The target is a LuxR family transcriptional regulator from Actinomycetes, possibly a single domain of it. Its site spans several helices and their adjoining loops, where charged side chains lie beside hydrophobic ones.

Target sequence: MAAVAPGPLSALTPQQLRVARHVAEGLTNREVAAVLALSHRTVDHHLRNVFAALGIRSRVQLVHALIPLSPRPAEARR

Starting antibody Fv: VH: QVQLVQSGAEVKKPGSSVKVSCKVSGGIFRSNMFNWVRQAPGQGLEWMGRIFVKLGLTNYAQKFQGRVTITADESTSTAYMELSSLRSEDTAVYYCARRSRTKATSIWGQGTMVTVSS VL: DIQMTQSPSSLSASVGDRVTITCQASQDILPLLNWYQHKPGKAPNLLISDASLLATGVPSRFSGSGSGTHFTFTISSLQPEDIATYYCQHTYLLYSLTFGQGTKLEIK

Predicted complex (target, then binder):
């Protein structure tokens, strides 16, 4: 209920998963390209396909798909 | 080169708290995810939790829920891990780590020994 | 949390041997698994990410494979400096990054 289910990630290719994870950990597309030895265009292409496959529109949504929100606020208190 | 420099060794009494720092030098701080991992003598590696600094998002291993708090201070480029209600079993070396932004590897702090004894 | 079970817990082998360590996940984690080498007194050293991607600077005798729930780590020809404890770690969705219990590798 609270977190995005991990099942949708199974639709991603290995390279799409690598791109998605690096982006979710805060790397820019240029940094991802450098680390994975890909062109910037290839990274952009993979990221668009990741967005489409996961049904998301933004990098923030990707982060939340991979890093779900903390446990219920009842534990965090105000 | 990016370095994660941790605070020095600490000796603590049972029941107290410890707060270990992890200062980033030579690189950006905000857009990184920092993980905390420990190893007690004779034991395996244990992931304790993480923070994505930019969004303030934290996740904690179930074992440490309620005792661990991971925070970050952007003004000093420093991440912190605080562990409360210390027991002798918490004697361990504590590490911070993050992904490299330039190479396919990870970057680790030097480790902080925390000894919990009477 | 996702449980990671390594096999074997300890292993003795001779220099030059092929060494295989396995890791079993309690649920499908795709290829989202890392392998670490850890020597006493040093920080853990990432060897393999995403099941099969060799980390920067890691010798080619190290390799990994697998997807889903079963993963394999191999040293093709054991060297004396490979004495260490080896850990798998799942990295599935980044919210619970548990390690396996470790496999202690010794030279005969």
């Amino acid at each position: 209920m609270a977190a995005v289910a991990p099942g949708p990630l199974s639709a991603l290719t290995p390279q799409q998963l690598r791109v998605a994870r690096h982006v979710a950990e805060g790397l820019t597309n240029r940094e991802v390209a450098a680390v994975l030895a890909l062109s910037h265009r290839t990274v952009d292409h993979h990221l668009r396909n990741v967005f489409a496959a996961l049904g998301i529109r933004s990098r923030v949504q990707l982060v939340h798909a991979l890093i779900p929100l903390s446990p219920r606020p009842a534990e965090a208190r105000r | 080169q990016v370095q994660l420099v941790q605070s020095g060794a600490e000796v603590k009494k049972p029941g107290s708290s410890v707060k270990v720092s992890c200062k980033v030098s030579g690189g950006i701080f905000r857009s990184n995810m920092f993980n905390w991992v420990r190893q007690a003598p004779g034991q395996g590696l244990e992931w304790m939790g993480r923070i994505f600094v930019k969004l303030g998002l934290t996740n904690y291993a179930q074992k440490f829920q309620g005792r661990v708090t991971i925070t970050a201070d952007e003004s000093t480029s420093t991440a912190y891990m605080e562990l409360s209600s210390l027991r002798s079993e918490d004697t361990a070396v504590y590490y911070c780590a993050r992904r490299s932004r330039t190479k396919a590897t990870s970057i680790w702090g030097q480790g902080t020994m925390v000894t919990v004894s009477s | 949390d996702i449980q990671m079970t390594q096999s074997p817990s300890s292993l003795s082998a001779s220099v030059g041997d092929r060494v295989t360590i396995t890791c079993q996940a309690s649920q499908d984690i795709l290829p989202l698994l890392n392998w670490y080498q850890h020597k006493p007194g040093k920080a853990p050293n990432l060897l393999i990410s995403d099941a099969s991607l060799l980390a920067t600077g890691v010798p080619s005798r190290f390799s990994g494979s697998g997807s889903g729930t079963h993963f394999t780590f191999t040293i093709s020809s054991l060297q004396p400096e490979d004495i260490a404890t080896y850990y798998c770690q799942h990295t599935y969705l980044l919210y619970s990054l548990t390690f396996g219990q470790g496999t202690k590798l010794e030279i005969k």

Numbering is sequential along each chain; binder residues are marked VH or VL, and unmarked residues belong to the target. All structures and effects are computed, and none has been confirmed by experiment. Each trial is compared with the parent, the best design up to that point.

Trial 1 combines VH S31R in CDR-H1 with VL L53Y in CDR-L2, and the predicted effect is positive. VH Ser31 only grazes Glu25 and Gly26, whereas the longer, cationic arginine hydrogen-bonds to the Gly26 backbone and forms a salt bridge with Glu31. VL Tyr53 rests against Arg18, which the leucine hardly reaches. Either mutation may account for the gain, and both are carried forward.

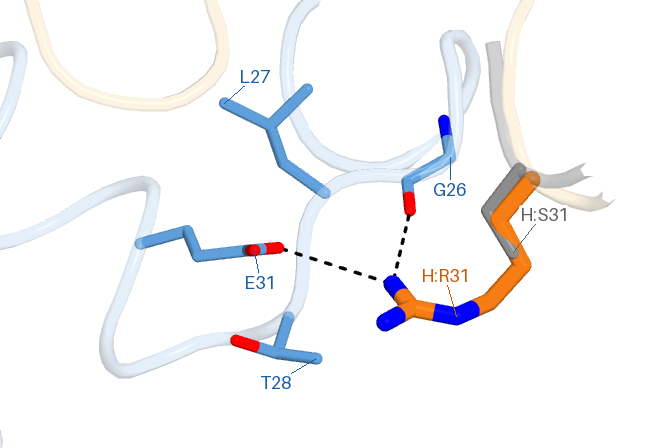
VH S31R near Gly26, Leu27, Thr28 and Glu31, with the old side chain gray, the new one orange and target residues blue. Dashes in these pictures mark polar contacts in a single prediction; the text counts only contacts that most of the models share.

Trial 2 introduces VH R50H, VH R99G and VL L94Y, with a strongly negative predicted effect. In CDR-H3, glycine gives up the salt bridge from VH Arg99 to Glu25, its hydrogen bond to His22 and its packing against Leu27. VL Tyr94 in CDR-L3 reaches Pro68 but loses the backbone hydrogen bond with Leu66, while VH position 50 stays marginal. The pose shifts, possibly because of these lost contacts, and the parent is kept.

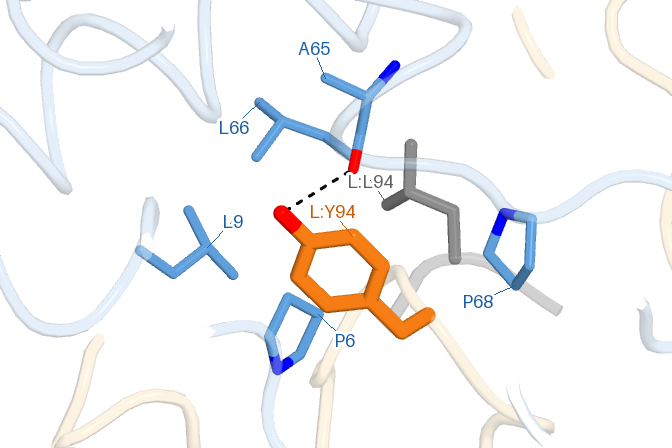
VL L94Y near Pro6, Leu66 and Pro68, with the old binder laid onto the new pose.

For VL Y53H and VL Y92P in trial 3, the predicted effect is negative. VL His53 adds a hydrogen bond to Arg18, and VL position 92 makes little contact as either residue. However, the binder moves and VL Thr91 loses its hydrogen bonds to Arg21, perhaps because the neighboring proline constrains CDR-L3. Neither mutation is retained.

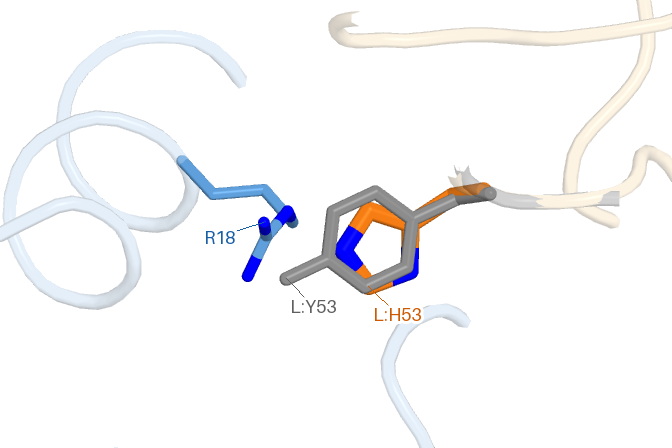
VL Y53H beside Arg18.

Trial 4 places VH G56A and VH T58N in CDR-H2, and the predicted effect is neutral. VH position 56 has no stable contact before or after, and VH position 58 trades a glancing contact with Pro73 for similar ones with Ser70 and Pro71. Both appear peripheral, and the parent stands.

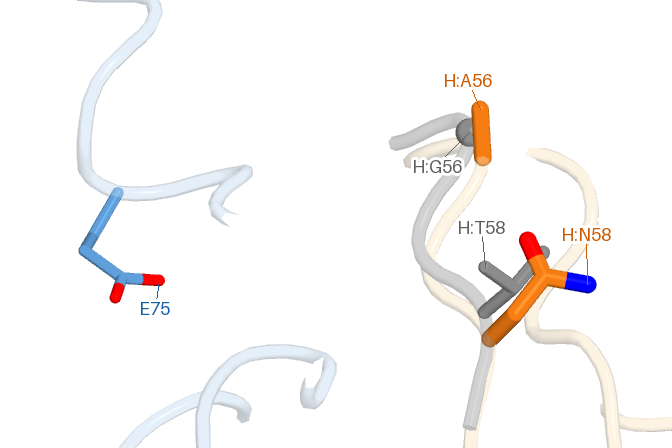
VH T58N and VH G56A, shown with Glu75.

The predicted effect of trial 5, VH R101S with VL L94I, is strongly negative. Serine still touches Glu31 but loses the salt bridge that VH Arg101 makes there, along with its hydrogen bond to the Gly26 backbone and contact with Leu27. VL Ile94 gains contact with Arg21 but lacks the backbone bond to Leu66. The lost charge pair is a plausible cause, although the mutations are not separated, and both are dropped.

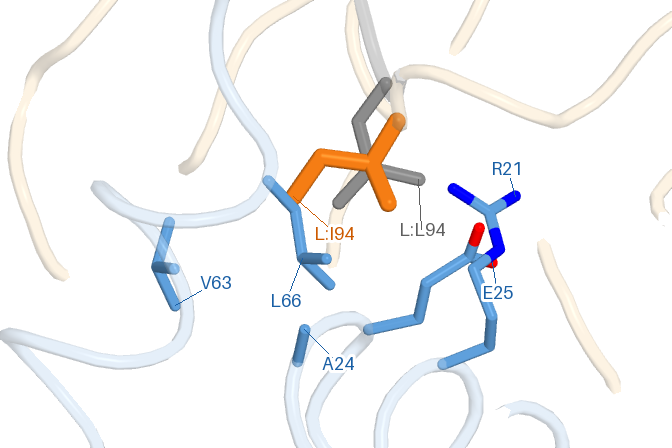
VL L94I among Arg21, Ala24, Glu25, Val63 and Leu66.

Trial 6 pairs VH S100V with VL L93F and has a strongly negative predicted effect. VH Val100 loses the serine's faint contacts with Leu27 and Val35. VL Phe93 lies against Pro68, whereas the leucine meets Leu66, and VH Arg31 no longer packs against Gly26. These modest changes do not readily explain so large a loss. The parent is unchanged.

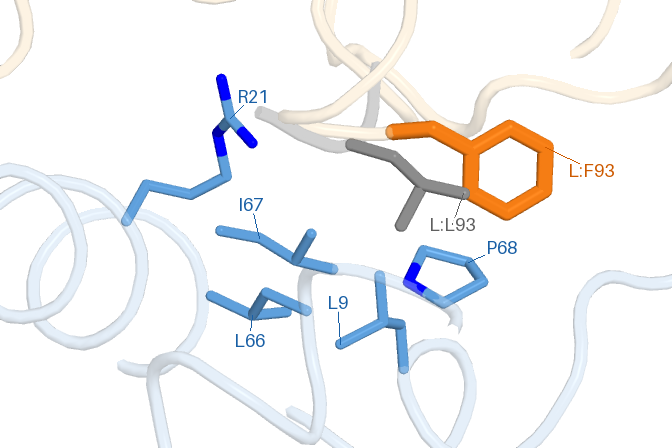
VL L93F with Leu9, Arg21, Leu66, Ile67 and Pro68.

In trial 7, VH N32V, VH L55Y and VH R99P together have a positive predicted effect. VH Val32 settles against Gly26, and the larger VH Tyr55 covers Val60 as well as Val63. VH Pro99 keeps contact with Leu27 but gives up the arginine's bonds to His22 and Glu25. In the shifted pose, VH Met33 forms a backbone-to-backbone hydrogen bond with Glu25, and VH Phe52 trades Val63 for Glu25 and Ile67. Packing and backbone pairing seem to outweigh the lost salt bridge, and this design becomes the parent.

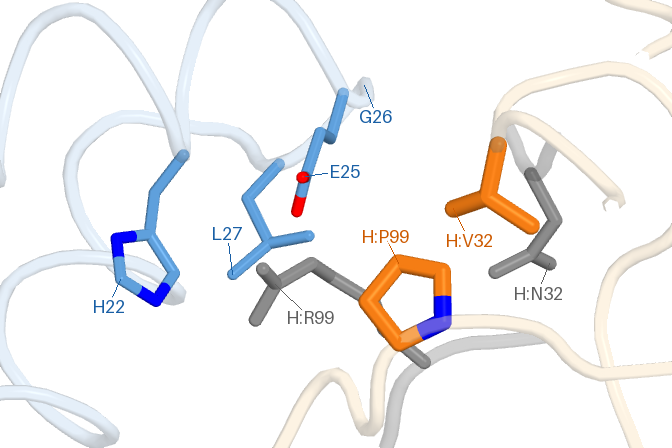
VH R99P and VH N32V beside His22, Glu25, Gly26 and Leu27.

Trial 8 makes VL S49D, VL T91A and VL L93G; the predicted effect is negative. VL Asp49, a framework residue, gains salt bridges with Arg18 and Arg21. The smaller CDR-L3 residues, however, largely withdraw from the target, VL Ala91 from Arg21 and VL Gly93 from Ile67. The new charge pairs apparently fail to offset that lost packing, and the set is discarded.

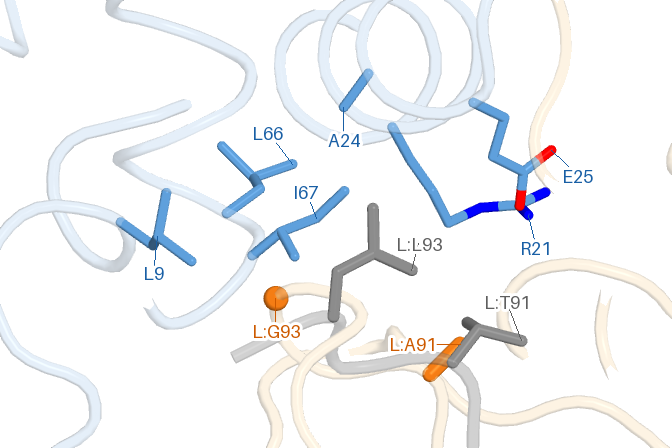
VL L93G and VL T91A near Arg21, Glu25, Leu66 and Ile67.

With VH R31I and the reversion VH Y55L, trial 9 gives a strongly negative predicted effect. The nonpolar VH Ile31 cannot reproduce the arginine's bonds to Gly26 and Glu31, while VH Leu55 still covers Val60 and Val63. Hydrogen bonds from VH Thr58 to Ser70 and from VL Tyr94's predecessor, VL Leu94, to Leu66 also disappear. The cost may thus be spread across the interface, and the parent remains.

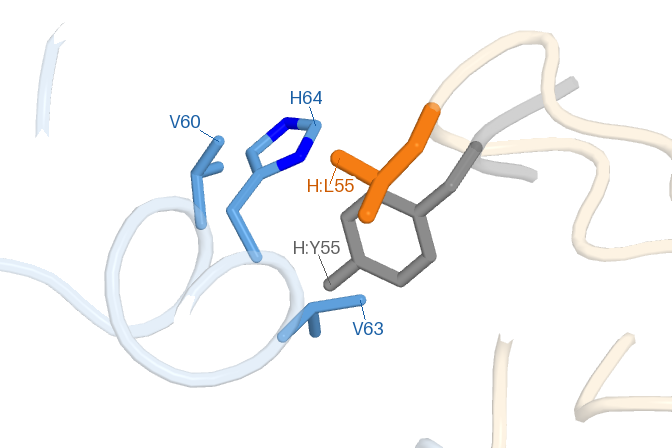
VH Y55L beside Val60, Val63 and His64.

Trial 10 combines VH G56A, VH P99Y and VH S100Q, and the predicted effect is strongly negative. The binder cannot be placed reliably, so no new contacts can be read. Since VH G56A is tolerated in trial 4, the likelier cause is added bulk in CDR-H3, where the compact VH Pro99 sits against Leu27. None of the mutations is kept.

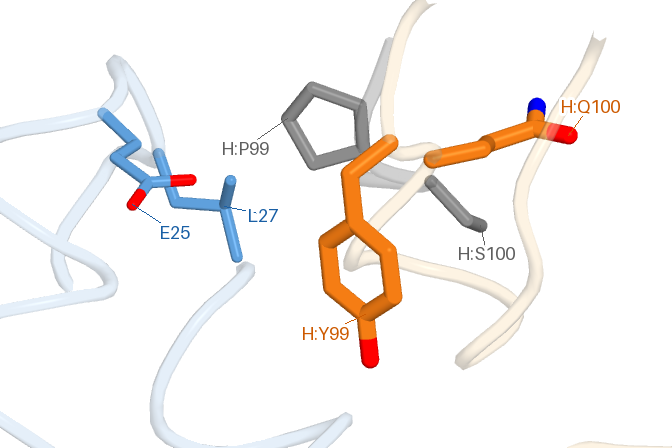
VH P99Y and VH S100Q with Glu25 and Leu27.

For trial 11, comprising VL P31I, VL T91V and VL L94Y, the predicted effect is positive. In CDR-L1, VL Ile31 extends the proline's contact with Leu17 to Pro14 and Arg18. VL Val91 lies against Arg21 much as threonine does. VL Tyr94 exchanges Ala5 for Val4 and Pro68 and, unlike in trial 2, preserves the backbone bond with Leu66. VL Asp50 replaces its salt bridge to Arg18 with a backbone hydrogen bond. Broader nonpolar contact probably underlies the gain, and all three mutations enter the parent.

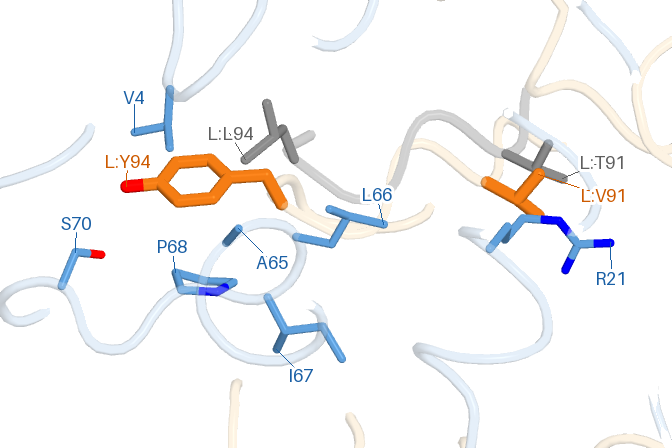
VL L94Y and VL T91V near Val4, Arg21, Leu66 and Pro68.

Trial 12 introduces VH F52I, VL L30E and VL V91D, with a strongly negative predicted effect. VH Ile52 loses the ring's contact with Gly26, and VL Glu30 loses the leucine's contact with Leu9. VL Asp91 pairs with Arg21 but also approaches the like-charged Glu25. Elsewhere, VH Arg31 loses its bonds to Gly26 and Glu31. Poorer packing and charge repulsion may both contribute, and the parent is kept.

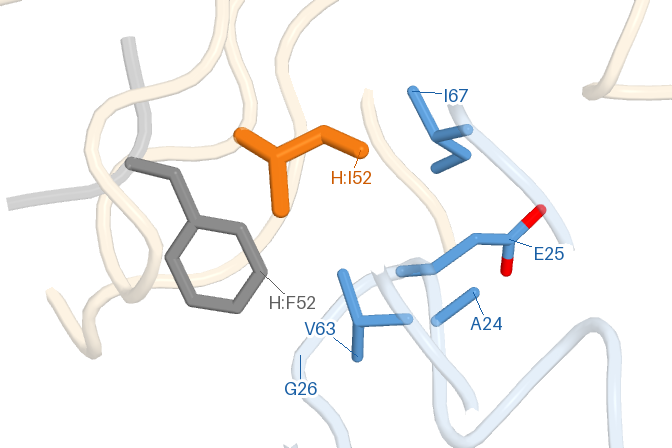
VH F52I among Ala24, Glu25, Gly26, Val63 and Ile67.

The predicted effect of VH R31N and VL Y94I in trial 13 is neutral. VH Asn31 only brushes Glu25 and Gly26, while VL Ile94 loses Val4 and Pro68 but retains its packing and backbone bond with Leu66. VL Tyr92 gains contact with Pro6. The contacts do not fully explain this tolerance, but neither replaced side chain appears essential in this background. The parent stands.

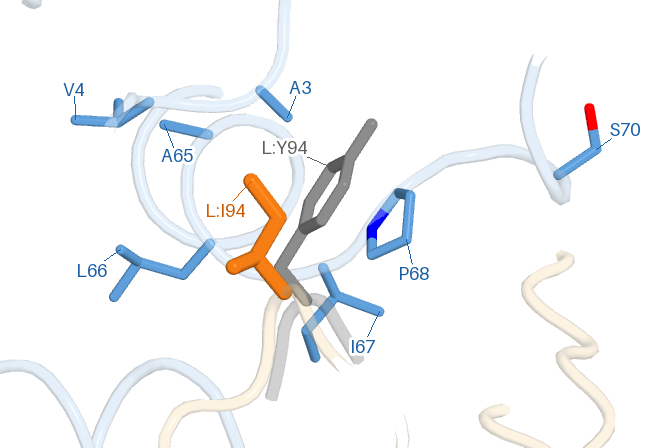
VL Y94I near Ala3, Val4, Leu66 and Pro68.

In trial 14, VH S100M, VL D50E and VL Y94D have a negative predicted effect. VH Met100 remains marginal, and VL Glu50 keeps the aspartate's contacts while adding a hydrogen bond to His22. VL Asp94 holds the backbone bond but no longer packs against Val4, Leu66 or Pro68, and VL Leu93 loses Ala24 and Glu25. A carboxylate probably suits the nonpolar patch around Leu66 poorly. The mutations are not adopted.

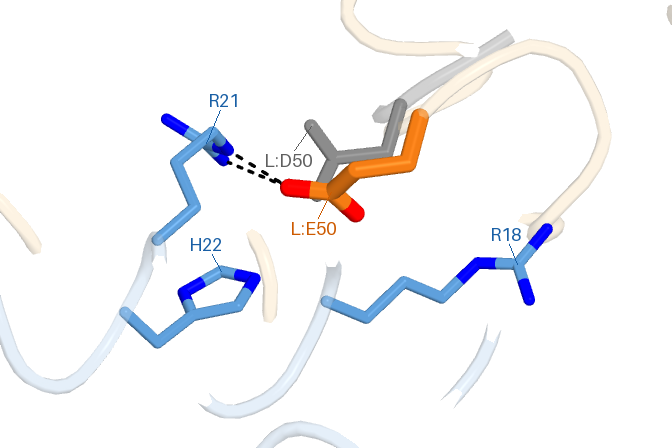
VL D50E beside Arg18, Arg21 and His22.

Trial 15 combines VH R31N, VH K103T and VL Y94I, and the predicted effect is neutral. As in trial 13, VH Asn31 gives up the bonds to Gly26 and Glu31, while VL Ile94 stays paired with Leu66. VH position 103 only skims Val35 as lysine or threonine, consistent with the added mutation making little difference. The parent is retained.

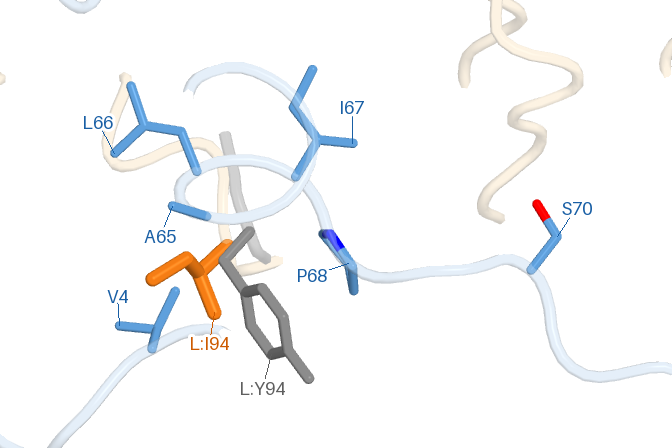
VL Y94I with Val4, Leu66, Ile67 and Pro68.

The best design overall comes from trial 11 and is predicted to be far better than the start. It carries VH S31R, N32V, L55Y and R99P, together with VL P31I, L53Y, T91V and L94Y, and its interface is modelled with confidence.

Final design: VH: QVQLVQSGAEVKKPGSSVKVSCKVSGGIFRRVMFNWVRQAPGQGLEWMGRIFVKYGLTNYAQKFQGRVTITADESTSTAYMELSSLRSEDTAVYYCARPSRTKATSIWGQGTMVTVSS VL: DIQMTQSPSSLSASVGDRVTITCQASQDILILLNWYQHKPGKAPNLLISDASYLATGVPSRFSGSGSGTHFTFTISSLQPEDIATYYCQHVYLYYSLTFGQGTKLEIK

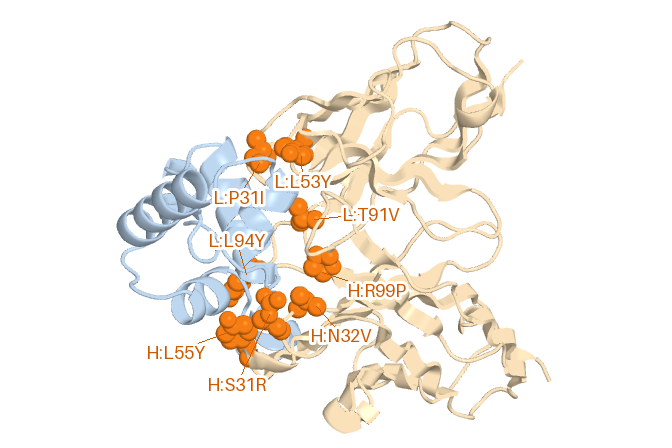
The final complex, with the target pale blue, the binder pale orange and side chains that differ from the start as orange spheres.

The predictions favor broad nonpolar packing supported by backbone hydrogen bonds and selected charge pairs, although individual roles are inferred from grouped mutations. In VH, they favor compact Val32 and Pro99 against the target's Gly26 and Leu27, with the backbone of VH Met33 paired to Glu25. Large hydrophobic or aromatic side chains at VH positions 52, 55 and 57 cover the surface from Val60 to Leu69. VH Arg101 pairs with Glu31, as does VH Arg31, though asparagine can be tolerated in place of the latter.

In VL, the predictions favor aliphatic residues at VL positions 30 and 31 around Leu17, an acid at VL position 50 facing Arg21, and VL Tyr53 against Leu36. CDR-L3 is best served by an uncharged VL position 91 against Arg21, VL Leu93, and tyrosine or isoleucine at VL position 94 with its backbone bonded to Leu66. They disfavor combinations that put acids at VL positions 30, 91 or 94, proline at VL position 92, glycine or an aromatic ring at VH position 99 or VL position 93, isoleucine at VH positions 31 or 52, or serine at VH position 101.